# Mutating a minibinder against a HicB-like antitoxin domain

The target is the HicB-like antitoxin of toxin-antitoxin system domain-containing protein from Hyphomicrobiales.

Target sequence: MKHFVGIVEKEPGSLWSIWFPDCPGCTTAAEDFETAVGQAKDALRLWVDAAADDGGAVILPRTLDQLRTDPAVLEALAQGHAAILVPLIQESGRSVRANISLDAGLLQSIDMAAKARGLTRSAFLASAAREKILAEV

Starting binder: SEKRRQVILRPVRRVIRYFEEDKGEPASLESVVKMLKINFVGNPERFEEAVEVLIEVMEERSR

The two are predicted to dock like this:
Amino acid sequence: MKHFVGIVEKEPGSLWSIWFPDCPGCTTAAEDFETAVGQAKDALRLWVDAAADDGGAVILPRTLDQLRTDPAVLEALAQGHAAILVPLIQESGRSVRANISLDAGLLQSIDMAAKARGLTRSAFLASAAREKILAEV
Amino acid sequence: SEKRRQVILRPVRRVIRYFEEDKGEPASLESVVKMLKINFVGNPERFEEAVEVLIEVMEERSR
């Protein structure tokens, strides 16, 4: 799974801004940090998908160690802005069937939680897996 | 200008720079709007603000 470095900028009285040194033009802004991060994850996925559709090369994200020599990154860090790692999950948009085995009690709890949220079992599991993957350190 | 406009200007300017500097193309209204839609996915209010700012920038650049 690829991770991209995102630069987080916040001026007093302004929006949170996140931009990706390795994805030029992929920048988002939001009123709070958690929203900005969530939007950045979605924008990154869409940006990479769009770049691939244009027939571009596979994008290989630079590490923070490599990015330390990039003048724009150095300037942002010197200003006290933060760097975060944003995981990239690319989805094909096509469903495939998979067979899994789960503890029966757990599966019942999954089905109850899915129903309470208006979701199918598959939709609930996909949502939970995506959340777990994106929350990984 | 306003603080909110200045923050929205950042995404707009970065997209324009992407087309002009990285792709070597003029930053057309259509191409920039497409990228802004990606950047503001799930946030139509901020996308609409970004398009308004883009139009102002494009008008200033055409003088």

All structures and binding outcomes here are predictions, with no experimental measurement behind them.

## P11->N + R14->E + Y18->R + R46->Q

In the starting binder, our first incumbent, P11 rests on target T27, R14 on target W19 and T27, and Y18 on target P24 and W47, while R46 forms a salt bridge with target E31. Introduced together, these mutations produce a predicted loss in binding. The mutant cannot be placed reliably, so no single cause stands out.

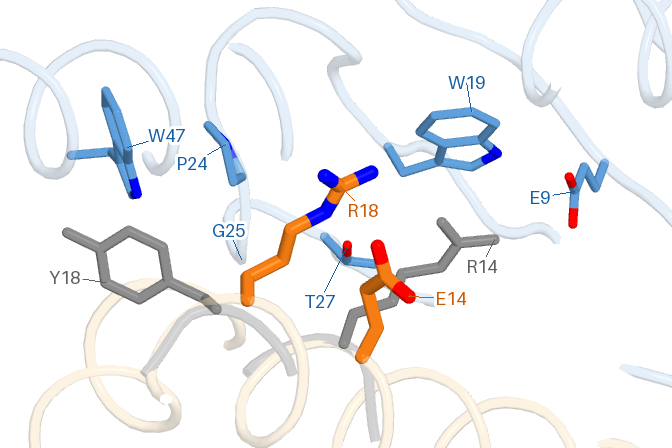
Y18->R and R14->E, overlaid on the earlier pose near target W19, P24 and W47, with old side chains gray, new ones orange and target residues blue. Here and below, any dashes link polar atoms that lie close in one sampled model; the text follows the consensus of the predictions, so the two can differ.

## N39->Y

Binder N39, in helix 2, hydrogen-bonds to the backbone of target G25 and T27 and lies against target C26. The binder bearing N39->Y is predicted to underperform the incumbent. Its position is uncertain, but a bulky ring probably cannot reproduce the small amide's backbone bonds.

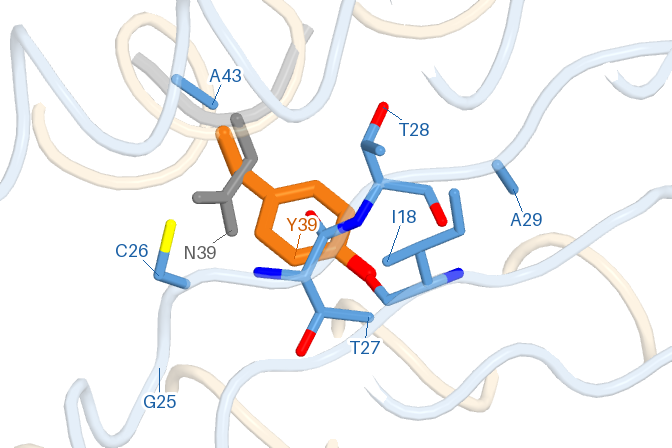
N39->Y, overlaid on the earlier pose beside target G25, C26 and T27.

## V15->A + Y18->H + F40->L + R46->T

Binder V15 touches target G25, Y18 meets target P24 and W47, F40 covers target A29, and R46 pairs with target E31. According to the prediction, these mutations make the binder worse at holding the target. No dependable arrangement emerges; shrinking all four side chains may sacrifice too much contact surface.

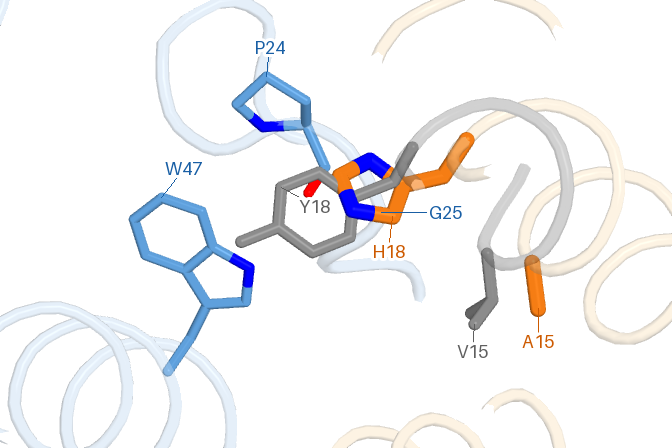
Y18->H and V15->A near target P24, G25 and W47.

## R14->Y

Binder R14, in helix 1, lies across target W19 and T27. This mutant is expected to come out behind the incumbent. Its binding geometry is unresolved, though arginine's long, flexible, positive side chain plausibly suits the tryptophan surface better than a rigid phenol does.

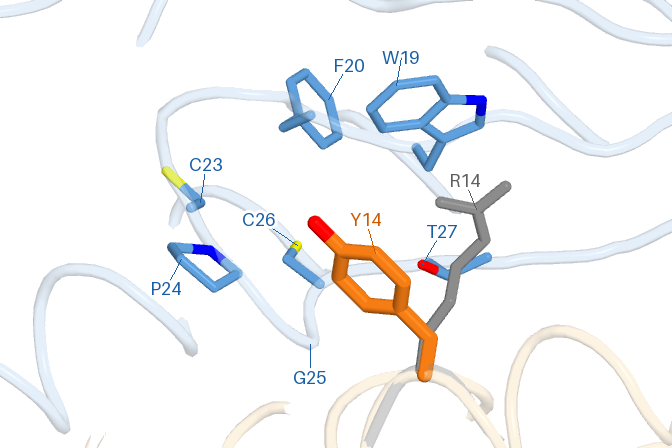
R14->Y, overlaid on the earlier pose near target W19 and T27.

## V7->T

Binder V7, in helix 1, sits against target S14 and L15. Computed binding for V7->T is much tighter, and this mutant becomes the incumbent. T7 still touches target L15 and now hydrogen-bonds to its backbone. Binder K3 gains contacts with target E11, G13 and S14, while V15 loses its hold on target G25. Threonine probably helps by offering a hydroxyl within nearly the shape of valine.

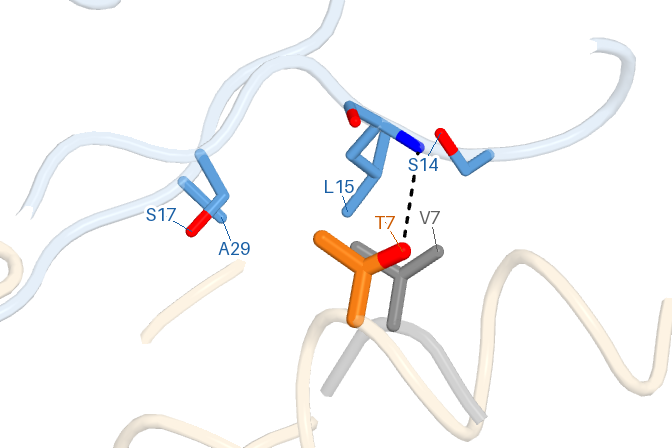
V7->T beside target S14 and L15.

## S1->G + K3->Q + I8->M + R14->W

Binder S1 hydrogen-bonds to the target G13 backbone, K3 pairs with target E11, I8 touches target L15, and R14 spans target W19 and T27. Introduced into the incumbent, these mutations produce a large predicted loss in binding. The complex is too uncertain to interpret, although another aromatic at position 14 echoes R14->Y.

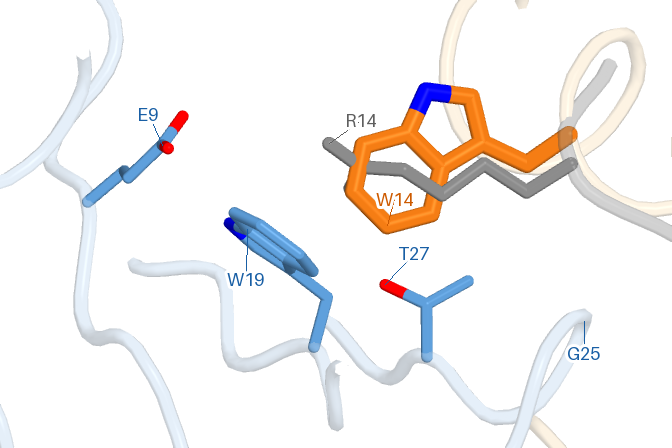
R14->W near target E9, W19 and T27.

## K3->P + P11->A + R46->L + R63->Q

Binder K3 and R46 form salt bridges with target E11 and E31, respectively; P11 touches target T27, and R63 has no lasting contact. The binder bearing these mutations is predicted to outperform the incumbent and replaces it.

Both bridges disappear. P3 lies against target S14 and makes a backbone hydrogen bond to it, A11 keeps the target T27 contact, L46 only grazes the target, and Q63 stays clear. Binder T7 switches its hydrogen bond to target S14. Proline is better tolerated at a helix's start than in its middle, so helix 1 may benefit, but no mutation is isolated.

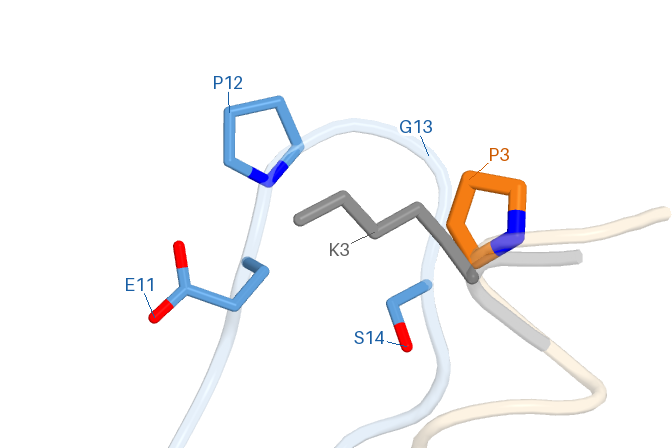
K3->P beside target E11, G13 and S14.

## R4->K

Binder R4 touches target L15 and pairs with target E31. According to the prediction, R4->K makes the binder no better or worse at holding the target, so the incumbent stays. K4 preserves both interactions and also reaches target S14. Either long, positive side chain apparently serves.

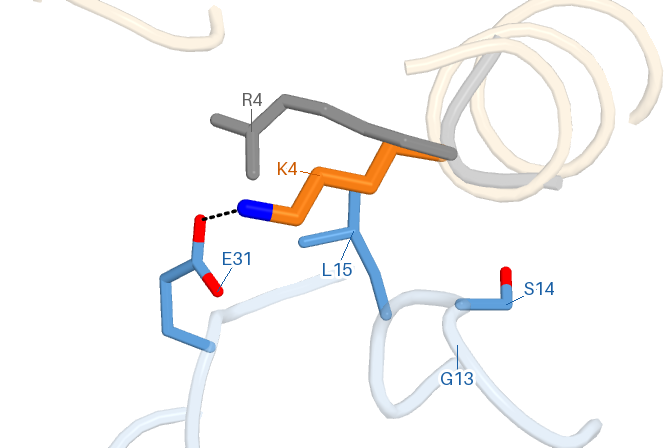
R4->K near target S14, L15 and E31.

## D22->L

Binder D22, late in helix 1, rests against target P24. This mutant is expected to finish level with the incumbent and is not kept. L22 makes the same contact, suggesting that extra hydrophobicity earns little here.

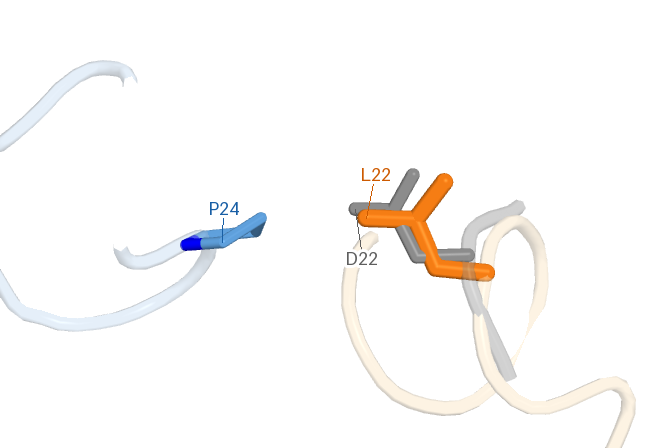
D22->L beside target P24.

## L46->I

Binder L46, in helix 3, brushes target L15, A29 and A30. Computed binding for L46->I is essentially unaltered, and leucine stays. I46 settles against target L15, but binder P3 and T7 lose their hydrogen bonds to target S14, and binder E45 approaches the similarly charged target E31. These effects may cancel.

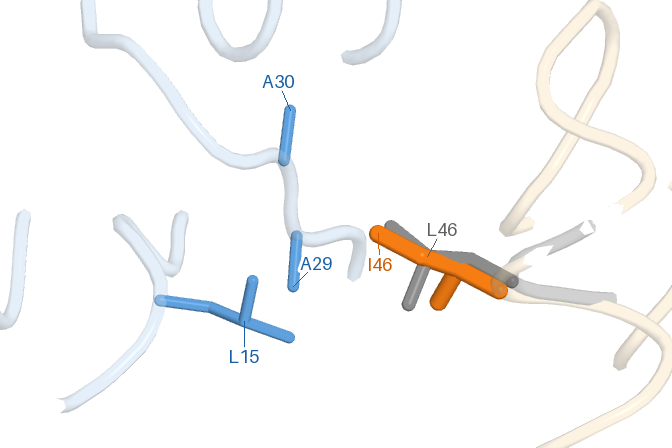
L46->I near target L15, A29 and A30.

## R4->K + P44->R + E45->K + M58->L

Binder R4 contacts target L15 and E31, whereas P44, E45 and M58, all in helix 3, make no persistent target contact. Introduced together, these mutations produce a predicted gain in binding, giving a new incumbent.

K4 behaves as it did alone, the other three remain out of contact, and the hydrogen bonds to target S14 vanish. Since R4->K alone was neutral, the helix 3 changes probably contribute. Contacts do not explain the gain; added positive charge might favor this acidic target surface.

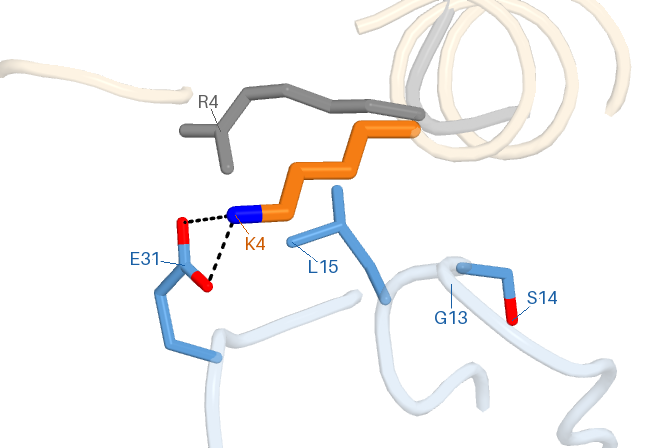
R4->K with target G13, S14, L15 and E31.

## A11->Y + Y18->L + F40->H + N43->H

Binder A11 touches target T27, Y18 covers target P24 and G25, F40 meets target A29, and N43 hydrogen-bonds to target Q39. The binder bearing these mutations is predicted to underperform the incumbent by a wide margin. Its placement is unreliable; crowding at position 11 and lost nonpolar contact at 40 are possible causes.

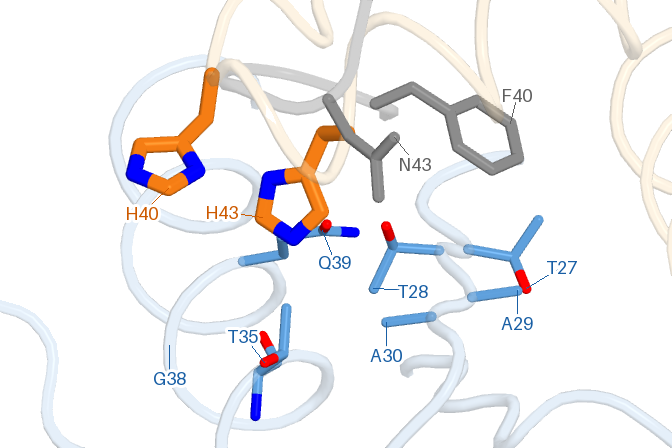
N43->H and F40->H, overlaid on the earlier pose near target A29 and Q39.

## R14->D + V15->M + K23->Q + V41->Y

Binder R14 now bridges to target E9 besides touching target W19 and T27. V15 skims target G25, K23 pairs with target D54, and V41 nestles against target D42, A43 and L46. According to the prediction, these mutations make the binder far worse at holding the target.

D14 hydrogen-bonds to target T27, but both salt bridges are gone, and M15 and Y41 make only glancing contact. Lost charge pairing and a poorer fit at 41 probably share responsibility.

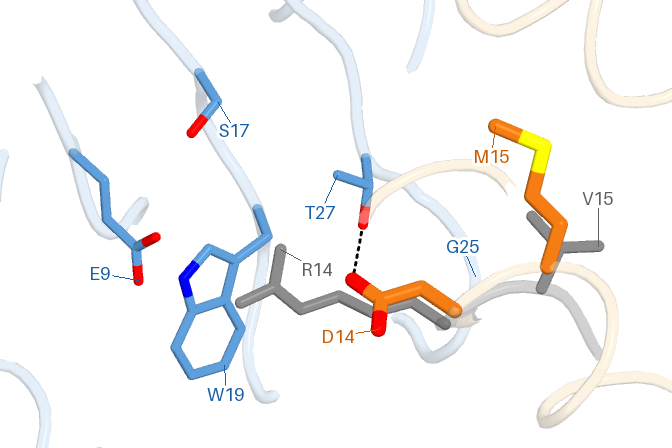
R14->D and V15->M near target E9, W19, G25 and T27.

## T7->I + R14->N + V15->S + M35->L

Binder T7 touches target L15, R14 engages target E9, W19 and T27, and V15 and M35 border target G25. This mutant is expected to fall far behind the incumbent. I7, S15 and L35 keep similar contacts, but N14 hardly reaches target T27 and misses E9 and W19. Losing arginine is the likeliest cause, though losing threonine may also matter.

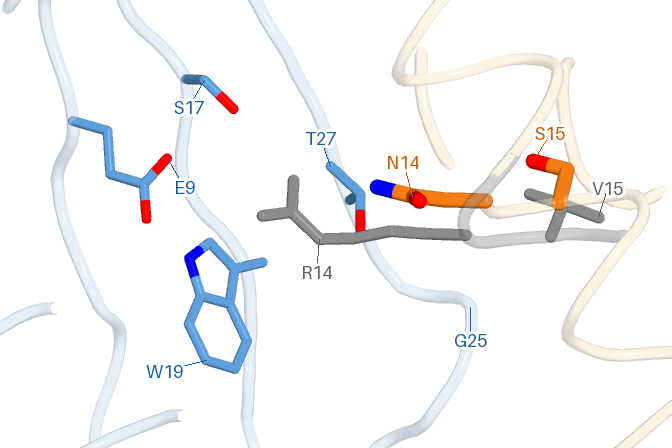
R14->N and V15->S near target E9, W19, G25 and T27.

## T7->V + A11->T + Y18->V + K23->Y

Binder T7 meets target L15, A11 target T27, and Y18 target P24 and G25, while K23 pairs with target D54. Computed binding for this mutant is much weaker. V7, T11 and V18 retain their partners, but Y23 forfeits the salt bridge, and binder R14 slips off target T27. Reversing the earlier favorable V7->T may add to the cost.

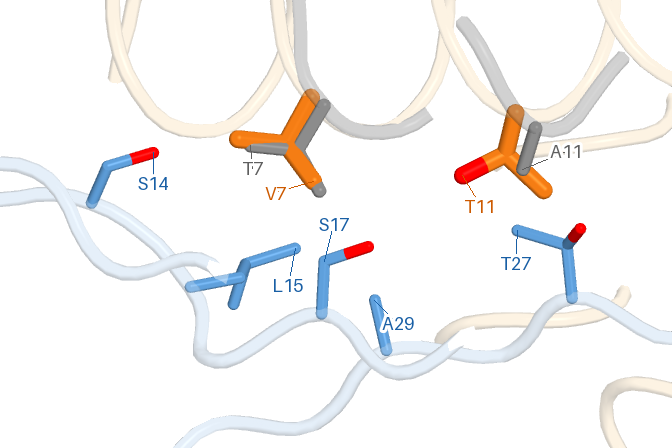
T7->V and A11->T near target S14, L15 and T27.

## K4->R + R14->K + V15->W + L46->A

Binder K4 contacts target S14, L15 and E31; R14 engages target E9, W19 and T27; V15 skims target G25; and L46 touches target L15. Introduced into the incumbent, these mutations produce a large predicted loss in binding. No trustworthy complex results. Arginine and lysine were interchangeable at position 4 earlier, so suspicion falls on the other three.

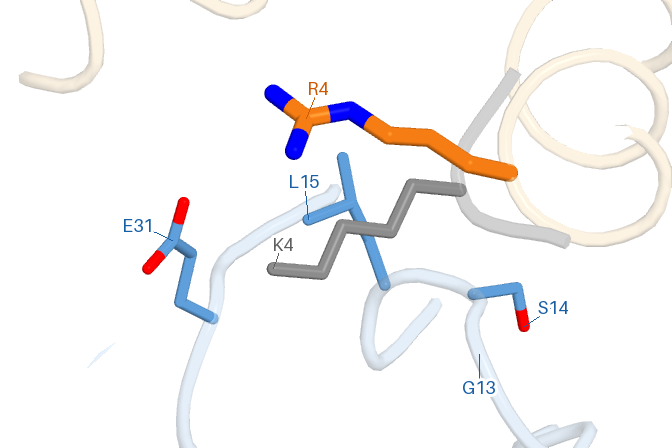
K4->R near target S14, L15 and E31.

## Y18->I + M35->S + N39->T + F40->N

Binder Y18 covers target P24 and G25, M35 touches target G25, N39 hydrogen-bonds along target G25, T27 and T28, and F40 rests on target A29. The binder bearing these mutations is predicted to underperform the incumbent badly. Its orientation is undetermined, but losing the amide at 39 along with three large side chains plausibly undermines the interface.

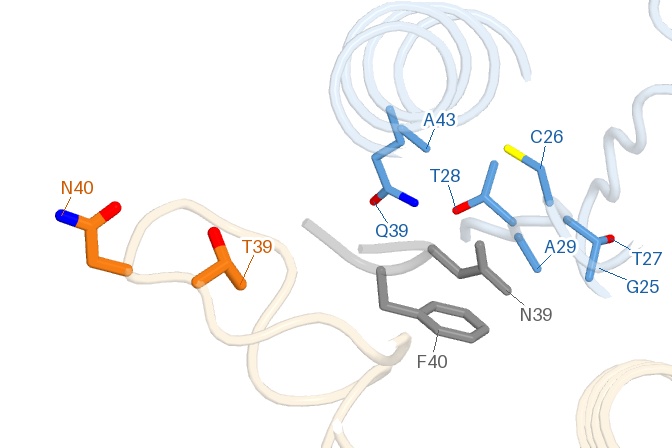
N39->T and F40->N, overlaid on the earlier pose near target G25, T27 and A29.

## What this target wants from a binder

The best design carries K3->P + R4->K + V7->T + P11->A + P44->R + E45->K + R46->L + M58->L + R63->Q. It is predicted to bind far better than the starting binder, with a confidently modelled interface.

Final binder: SEPKRQTILRAVRRVIRYFEEDKGEPASLESVVKMLKINFVGNRKLFEEAVEVLIEVLEERSQ

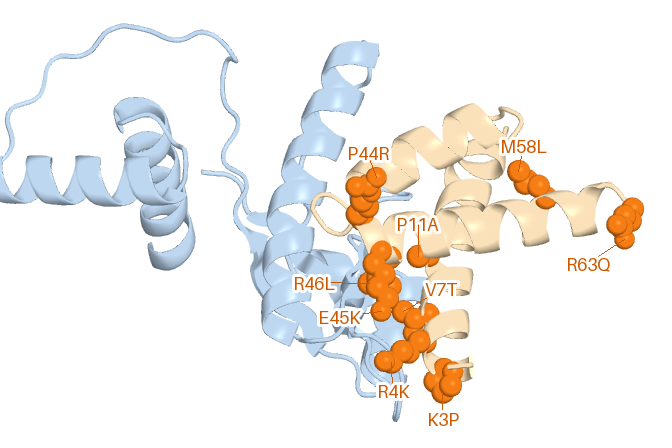
The final complex, with the target pale blue, the binder pale orange and side chains that differ from the start as orange spheres.

The predictions favor arginine at binder position 14, against target E9, W19 and T27, and asparagine at 39, bonding to the target backbone around G25 and T27. Every mutant altering either does worse, including a single mutation at each. Threonine at 7, beside target L15, gives the only isolated gain, although its hydrogen bond is absent from the final model.

Evidence elsewhere comes mostly from combined mutations and modelled contacts. It favors positive side chains at binder positions 4, 10 and 23, facing target E31, E9 and D54; a small residue at 11; aromatics at 18 and 40, over target P24 and A29; and compact hydrophobic residues at 38 and 41, against target A43 and L46. Binder position 22 accepts aspartate or leucine, and 46 accepts leucine or isoleucine.

The predictions argue against aromatic or short side chains at binder position 14, against replacing N39 and, more tentatively, against added bulk at 11, 15 or 41 or removing the charge at 23.